# Mutating a nanobody against a Lactococcus phage envelope protein

The starting design is a 117-residue nanobody (VHH) that sits across helices, strands and loops of its target, a phage envelope protein from Lactococcus. All structures and binding outcomes here come from computation, not measurement.

Target sequence: MKLLNNLKNAMSKSEKVRPKIGGFPYLAECLREEGFTKNTWYLPSGDSFYFTKEGSLVIPGKPLIEDITTYPPYSEEKLISALRTDQSGETTFLEFLMNTWKSGIVKYEVNFIERYIIYYGADGETYKETYPAVEIN

Starting nanobody: QVQLQESGGGLVQAGGSLRLSCKASGITFSIQSITWYRQAPGKERELVALILGYTLTDTVDSVKGRFTISRDNVQNTVYLEMNNLKPEDTAVYYCNALAGPRFDSYWGQGTQVTVSS

Structure prediction before any mutation:
């Protein structure tokens, strides 16, 4: 089995069916249909992992901030503000990433089976949001 | 957030070559993938090639060996090198980016490639 082919299939199908706004649940369901269970992204390194029951696809990243010696303090309020500001279209994605880093976030994970996104602080803090189920026609 | 601009399309004779460019601006660090699609008249848009992150590339079987995707990380530009072009490669070529934890989707405006027999 070639995980890259499964990823390509999910991406292509998602672009045919997703709405312009609120499209993420459609991509996530296409990924689930192709056997992906989760995606994890690490902010310090920029590495991304796509998981299946059979293995994982590792996408090496580029570090977000070089020469980091300390983590910013975790702040759920700053994180929620960053998420809502970005969702309204008011930030660039670099600004969003920097704002999530400044909120103390070190990684995030999308679970395609249970349909959540969870953000992690360095000391085990978590913030979780869910997304709706959708039908792929 | 992410803006994509394709260029490099044009008219070429069969057997010829073109290099398409997809220049990304905005927050290119967050881009998880850049994908080339094409849409020929009367046909559905189809995936042609992709690059994941900075280095992992692939193409579909119909263009394998003829098309190569690459990335210039300094210029934030993804290239599609198209060699040995055939009339059936005639299409509007679009680049697409998926970015961020929610895989937001961004499309360029497209560039026309016409291959004459």
């Amino acid at each position: 089995m070639k995980l890259l082919n499964n990823l390509k299939n999910a991406m292509s199908k998602s672009e045919k069916v997703r709405p312009k706004i609120g499209g993420f649940p459609y991509l996530a369901e296409c990924l689930r249909e192709e056997g992906f269970t989760k995606n994890t992204w690490y902010l310090p390194s920029g590495d991304s992992f796509y998981f299946t029951k059979e293995g994982s696809l590792v996408i090496p990243g580029k570090p977000l901030i070089e020469d980091i010696t300390t983590y910013p303090p975790y702040s759920e309020e700053k994180l929620i503000s960053a998420l809502r500001t970005d969702q309204s279209g008011e930030t660039t994605f670099l600004e969003f990433l920097m704002n999530t880093w400044k909120s103390g976030i070190v990684k995030y994970e999308v679970n395609f089976i249970e349909r959540y996104i969870i953000y992690y602080g360095a000391d085990g803090e978590t913030y979780k949001e869910t997304y709706p189920a959708v039908e792929i026609n | 957030q992410v803006q994509l601009q394709e260029s490099g399309g044009g008219l070429v004779q069969a057997g010829g070559s073109l290099r398409l460019s997809c220049k990304a601006s905005g927050i290119t660090f967050s881009i998880q993938s850049i994908t080339w699609y094409r849409q020929a008249p009367g046909k559905e848009r189809e995936l042609v090639a992709l690059i994941l992150g900075y280095t992992l590339t692939d193409t579909v079987d119909s263009v394998k060996g003829r098309f190569t995707i690459s990335r210039d990380n300094v210029q934030n530009t993804v290239y599609l090198e198209m060699n040995n072009l055939k009339p059936e490669d005639t299409a509007v070529y679009y680049c697409n980016a998926l970015a961020g934890p929610r895989f937001d989707s961004y499309w360029g405006q497209g560039t026309q490639v016409t291959v004459s027999s």

Numbering runs sequentially along each chain, without an antibody scheme. In the binder's CDR1 loop, I27 and F29 rest on a hydrophobic patch that includes target L64, F93, L94 and L97. In CDR2, L52 meets target L4 and L7, while D58 forms a salt bridge with target K8. In CDR3, R102 pairs with target D86, F103 lies among target F24, L27 and Y50, and S105 hydrogen-bonds to target E15.

Each step mutates the parent, meaning the best binder design so far.

## Step 1: L52F

Is L52F neutral as far as predicted binding goes?

Result: No, it's very detrimental. Binder L52 lies against target L4 and L7, and the phenylalanine variant cannot be placed reliably. A rigid ring may fit poorly against this helix.

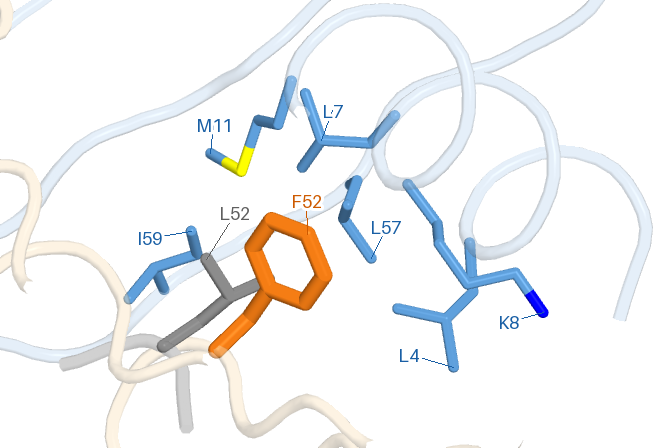
L52F near target L4, L7 and M11, with the old side chain gray, the new one orange and target residues blue. Throughout, dashed lines are the polar contacts of just the one model drawn; the text follows the consensus of the predictions, so the two can differ.

## Step 2: Q32R

What's the predicted effect of Q32R on binding?

Result: Positive. In CDR1, Q32 hydrogen-bonds to target Y50. Arginine instead bonds to target N39 and S48 and leans on W41. Its length and hydrogen-bond donors probably suit these strands, outweighing the lost contacts of binder F29 with target K62 and binder L52 with target L4. Q32R is carried forward.

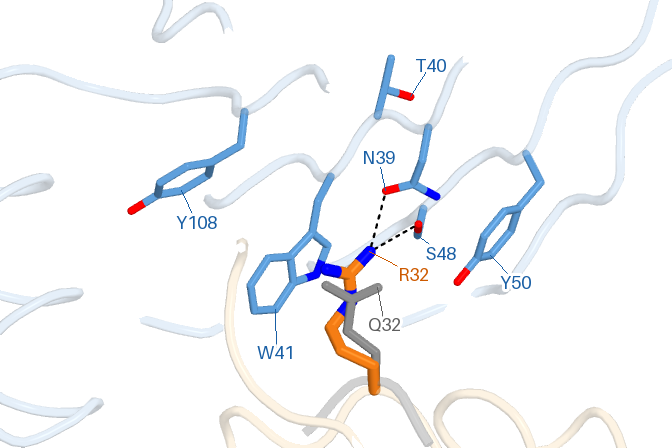
Q32R with target N39, W41, S48 and Y50.

## Step 3: S30G and T55S

Do S30G and T55S together strengthen modelled binding?

Result: Yes, they strengthen it. Binder residue 30 only grazes target W41, F93 and L97 in either form, with glycine also brushing L64. Residue 55, in CDR2, has no lasting contact before or after.

Elsewhere, binder Y54 gains a backbone hydrogen bond with target P60, V2 reaches target F93 and L52 reaches target M11, while I27 leaves target T92. The loops may be settling differently, but neither mutation can be credited alone. Both are kept.

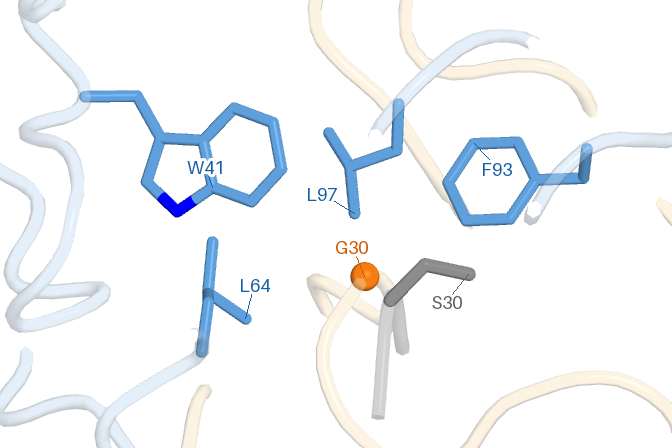
S30G with target W41, L64, F93 and L97.

## Step 4: G30R

True or false: the G30R variant is predicted to bind less tightly than the parent.

Result: True, much less tightly. Arginine presses on target W41, L64, F93 and L97, which glycine only skims. Binder R32 loses its hydrogen bond to target S48, and V2 leaves target F93. The likely problem is a bulky, charged group crowding a hydrophobic patch.

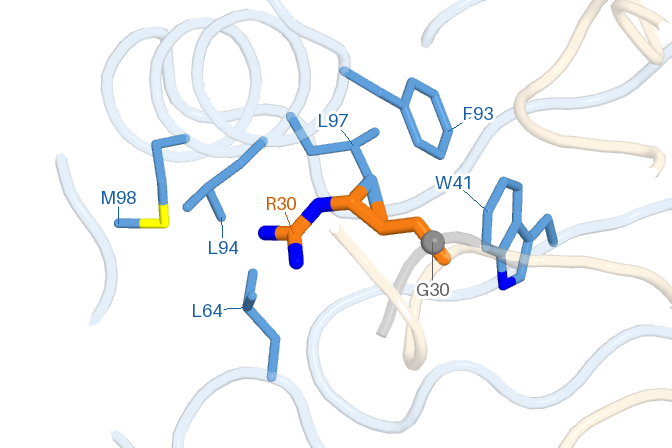
G30R among target W41, L64, F93 and L97.

## Step 5: D58A

Is D58A a neutral change for computed binding?

Result: No, it's strongly detrimental. Alanine still touches target L4 but cannot form aspartate's salt bridge with target K8. The backbone bond between binder Y54 and target P60 also disappears. The charge pair appears to help hold CDR2 in place.

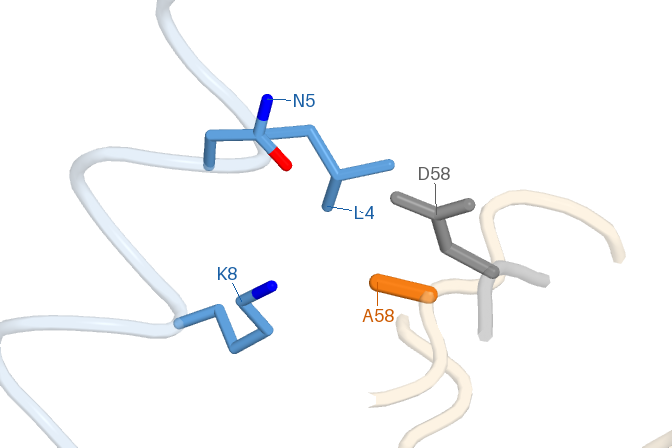
D58A beside target L4, N5 and K8.

## Step 6: S105Y

In brief, what does S105Y do to predicted binding?

Result: The effect is sharply negative. Binder S105 hydrogen-bonds to target E15 and sits against R18. The tyrosine variant has no dependable pose, so its contacts are unknown, but a large ring plausibly cannot put its hydroxyl where serine does.

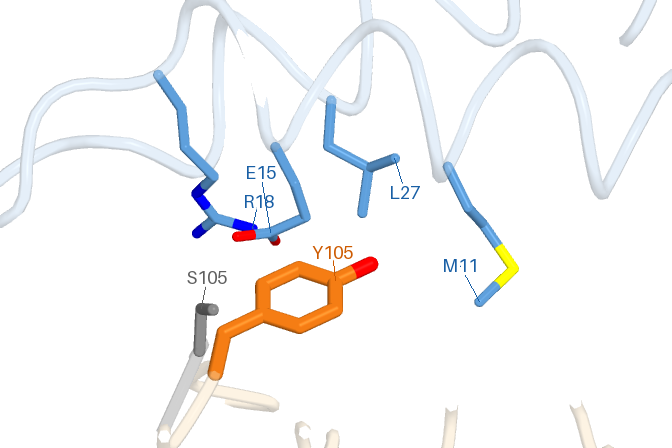
S105Y laid onto the parent's pose, near target E15 and R18.

## Step 7: F103L

Does F103L strengthen predicted binding?

Result: No, binding gets much weaker. Leucine keeps the backbone hydrogen bond to target R18 and contact with L27, but loses target F24 and Y50. Binder V2 and I27 also leave target F93, and R32 loses its bond to target N39. This partly aromatic pocket seems to need the larger ring.

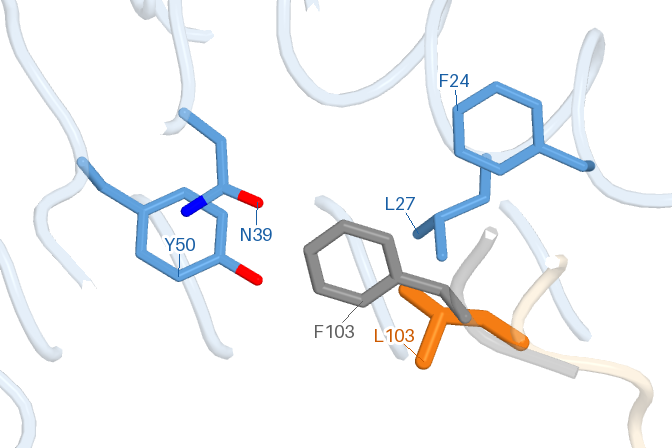
F103L with target F24, L27 and Y50.

## Step 8: Y54E and P101F

True or false: with Y54E and P101F, modelled binding is looser than the parent's.

Result: False; it is tighter. In CDR3, P101 touches target W41, F96 and Y108. Phenylalanine keeps these, adds target L43, L97, T100 and Y119, and makes a backbone hydrogen bond to Y108. Binder E54 retains tyrosine's backbone bond with target P60 and contact with G61, but drops K62.

Fuller occupation of the hydrophobic pocket is a plausible cause, though this step cannot separate the mutations. Both enter the parent.

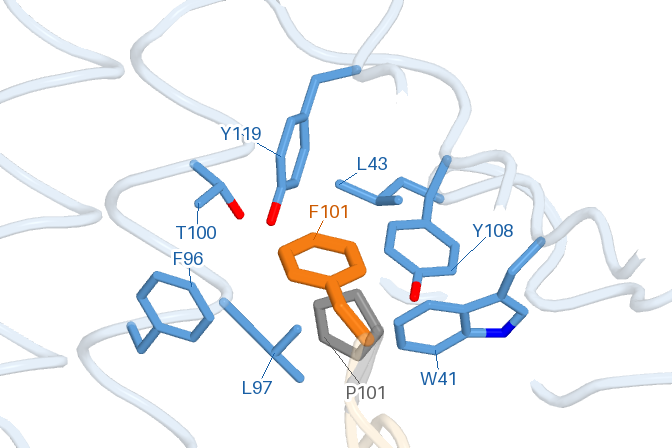
P101F among target W41, L43, F96, L97, T100 and Y108.

## Step 9: F29M

Is F29M neutral for predicted binding?

Result: No, it's highly beneficial. Binder F29 contacts target L64 and L97, whereas methionine contacts L64 and L94. Binder V2 and Y106 gain target F93, and I27 regains target T92, although L98 leaves target M11 and F101 leaves target Y119. A flexible hydrophobic chain may let neighbouring residues settle around this helix. The variant becomes the parent.

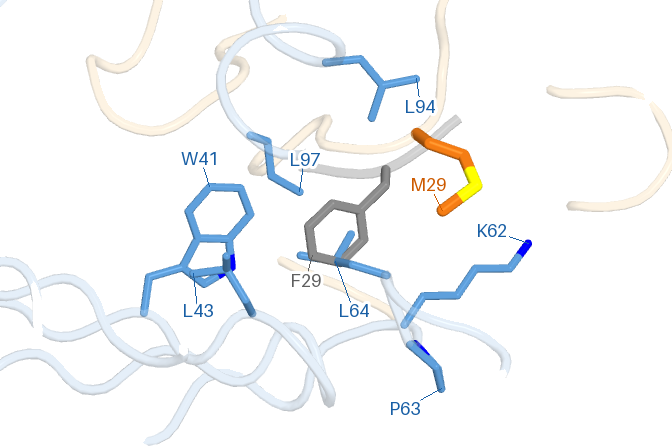
F29M with target L64, L94 and L97.

## Step 10: F101L and Y106F

What's the computed effect of F101L with Y106F on binding?

Result: Neutral. Binder L101 loses target L43 but keeps the other pocket contacts and the backbone bond to target Y108. Binder F106 meets target F93, as tyrosine does. Both mutations conserve hydrophobic character, which may explain the similar outcome. The parent is retained.

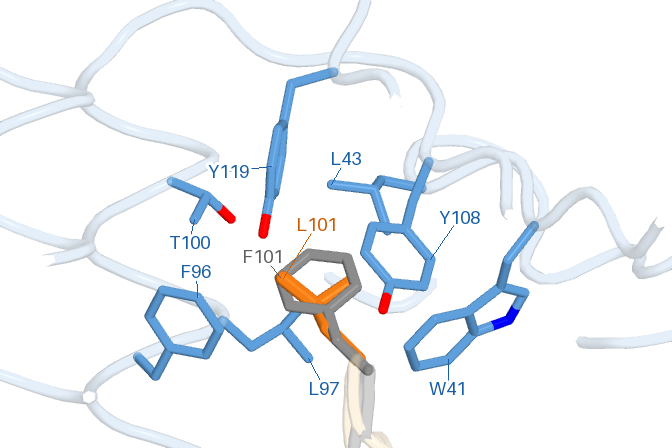
F101L among target W41, L43, F96 and Y108.

## Step 11: F101P

Does the reversion F101P strengthen modelled binding?

Result: No, binding gets weaker. Proline gives up target L43, L97 and T100, along with the backbone hydrogen bond to Y108. This isolates binder position 101 and supports a role for phenylalanine in the gain at step 8. Proline is smaller and lacks a backbone NH, and either could matter.

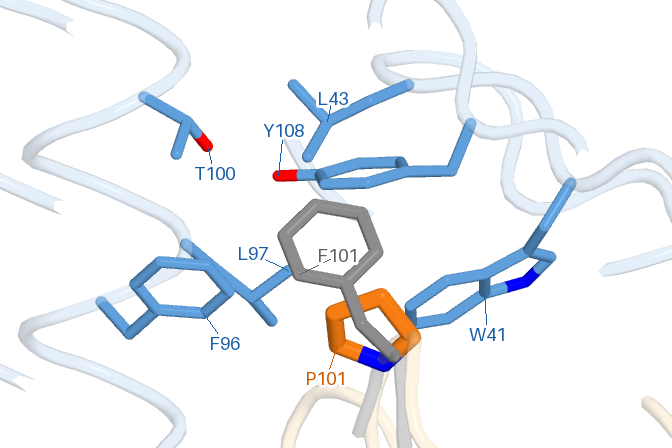
F101P with target W41, L43, L97, T100 and Y108.

## Step 12: D58L

True or false: the D58L variant is expected to bind less tightly than the parent.

Result: True, it binds less tightly in the model. Leucine touches target L4, N5 and K8, but the salt bridge is gone. So are the backbone hydrogen bonds from binder E54 to target P60 and from binder T59 to target K8. As with alanine, nonpolar contact seems a poor substitute for the charge.

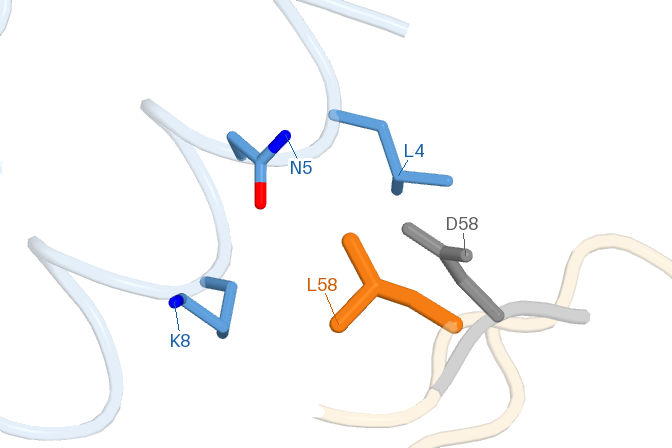
D58L beside target L4, N5 and K8.

## Step 13: L52K and F101H

Are L52K and F101H together neutral for predicted binding?

Result: No, they're severely detrimental. In the parent, L52 sits against target L7, M11 and I59, and F101 fills the pocket around target W41 and F96. The variant has no trustworthy placement. Both mutations bring polar groups to hydrophobic sites, so either could be responsible.

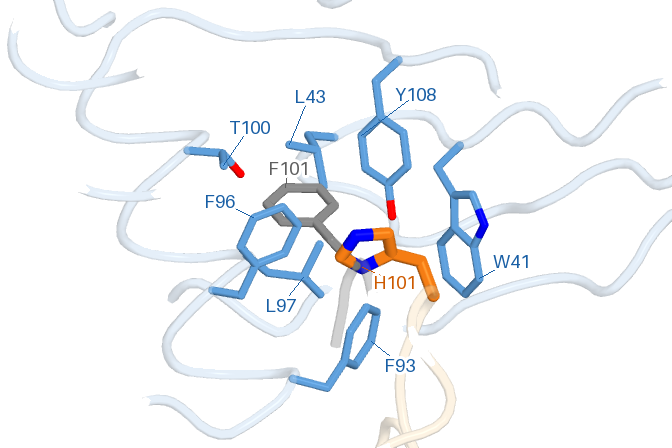
F101H with target W41, F96 and Y108.

## Step 14: T35I and L52P

In short, what's the modelled effect of T35I with L52P on binding?

Result: Strongly negative. Binder I35 makes firmer contact with target M11 than threonine does, but P52 loses target L7 and M11, keeping only I59. Binder L50 also leaves target M11, and R102 loses its salt bridge with target D86. Proline may distort CDR2, though neither mutation is tested alone.

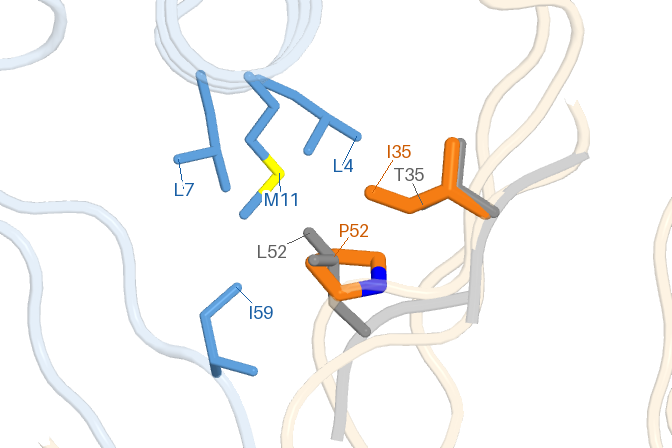
L52P and T35I with target L7, M11 and I59.

## Step 15: S33P and L50F

Do S33P and L50F strengthen computed binding?

Result: No, binding gets far weaker. In the parent, S33 just brushes target M11, while L50 rests on target K8 and M11. The variant's position is too uncertain for contacts to explain the loss. Proline could strain CDR1, or phenylalanine could crowd the target helix.

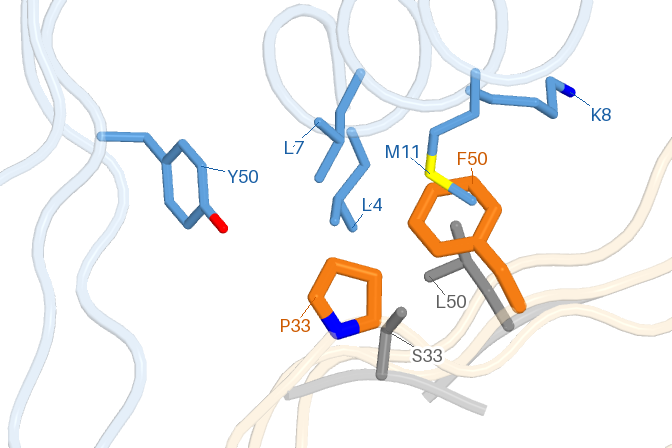
L50F and S33P near target K8, M11 and Y50.

## Step 16: Y106P

True or false: the Y106P variant is predicted to hold the target less tightly than the parent does.

Result: True, by a wide margin. Binder Y106 lies against target F93, and no convincing pose emerges with proline. Besides removing the aromatic ring, proline restricts the backbone and may reshape CDR3.

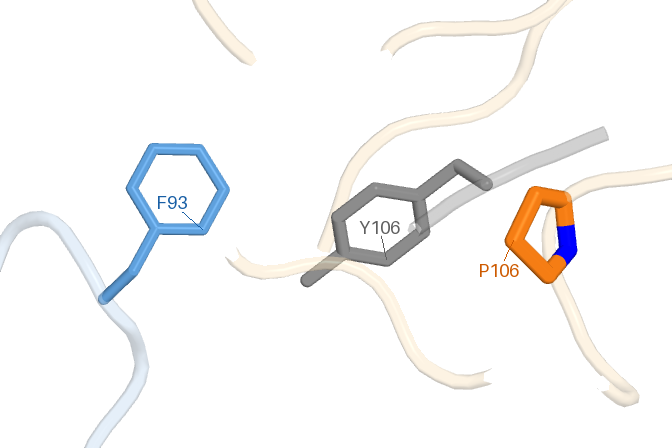
Y106P laid onto the parent's pose, beside target F93.

## Step 17: Y106R

Is Y106R neutral as far as modelled binding goes?

Result: No, it's detrimental. Arginine loses tyrosine's contact with target F93 and finds no stable partner, while binder I27 also leaves F93. Together with the tolerated phenylalanine in step 10, this suggests a preference for an aromatic ring here.

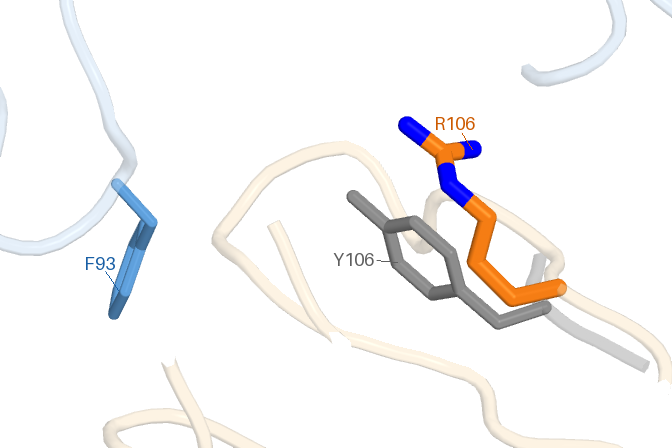
Y106R beside target F93.

## The resulting design

The best design carries F29M, S30G, Q32R, Y54E, T55S and P101F. It is predicted to bind far better than the start, and its interface is modelled with confidence.

Final nanobody: QVQLQESGGGLVQAGGSLRLSCKASGITMGIRSITWYRQAPGKERELVALILGESLTDTVDSVKGRFTISRDNVQNTVYLEMNNLKPEDTAVYYCNALAGFRFDSYWGQGTQVTVSS

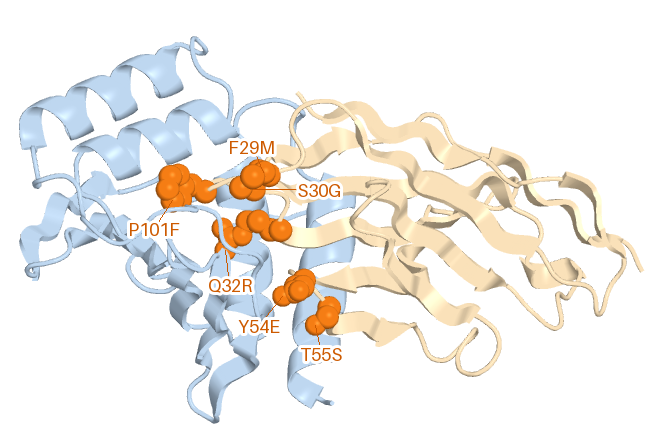
The whole final complex, with the target pale blue, the binder pale orange and side chains that differ from the start as orange spheres.

## What does this target want from a binder?

In CDR3, the predictions favor a sizeable hydrophobic residue at 101 for the pocket around target W41, F96 and Y108. Phenylalanine serves, as does leucine when paired with Y106F. They also favor binder F103 against target F24 and Y50, the small, polar S105 beside target E15, and an aromatic residue at 106 against target F93.

In CDR1, they favor flexible M29 against target L64 and L94, a small residue at 30, and R32 reaching target N39 and S48. In CDR2, they favor L52 against target L7, M11 and I59, and the negative charge of D58 opposite target K8. The separate value of binder E54 and S55 is unresolved.

The predictions argue against removing the charge at binder position 58, shrinking F103, and placing bulky residues at 30, 52 or 105. Proline fares poorly at 101 and 106, as do the double mutants carrying it at 33 or 52. Charged side chains are also best avoided at 30 and 106, and probably at 52, where the binder faces hydrophobic target surface.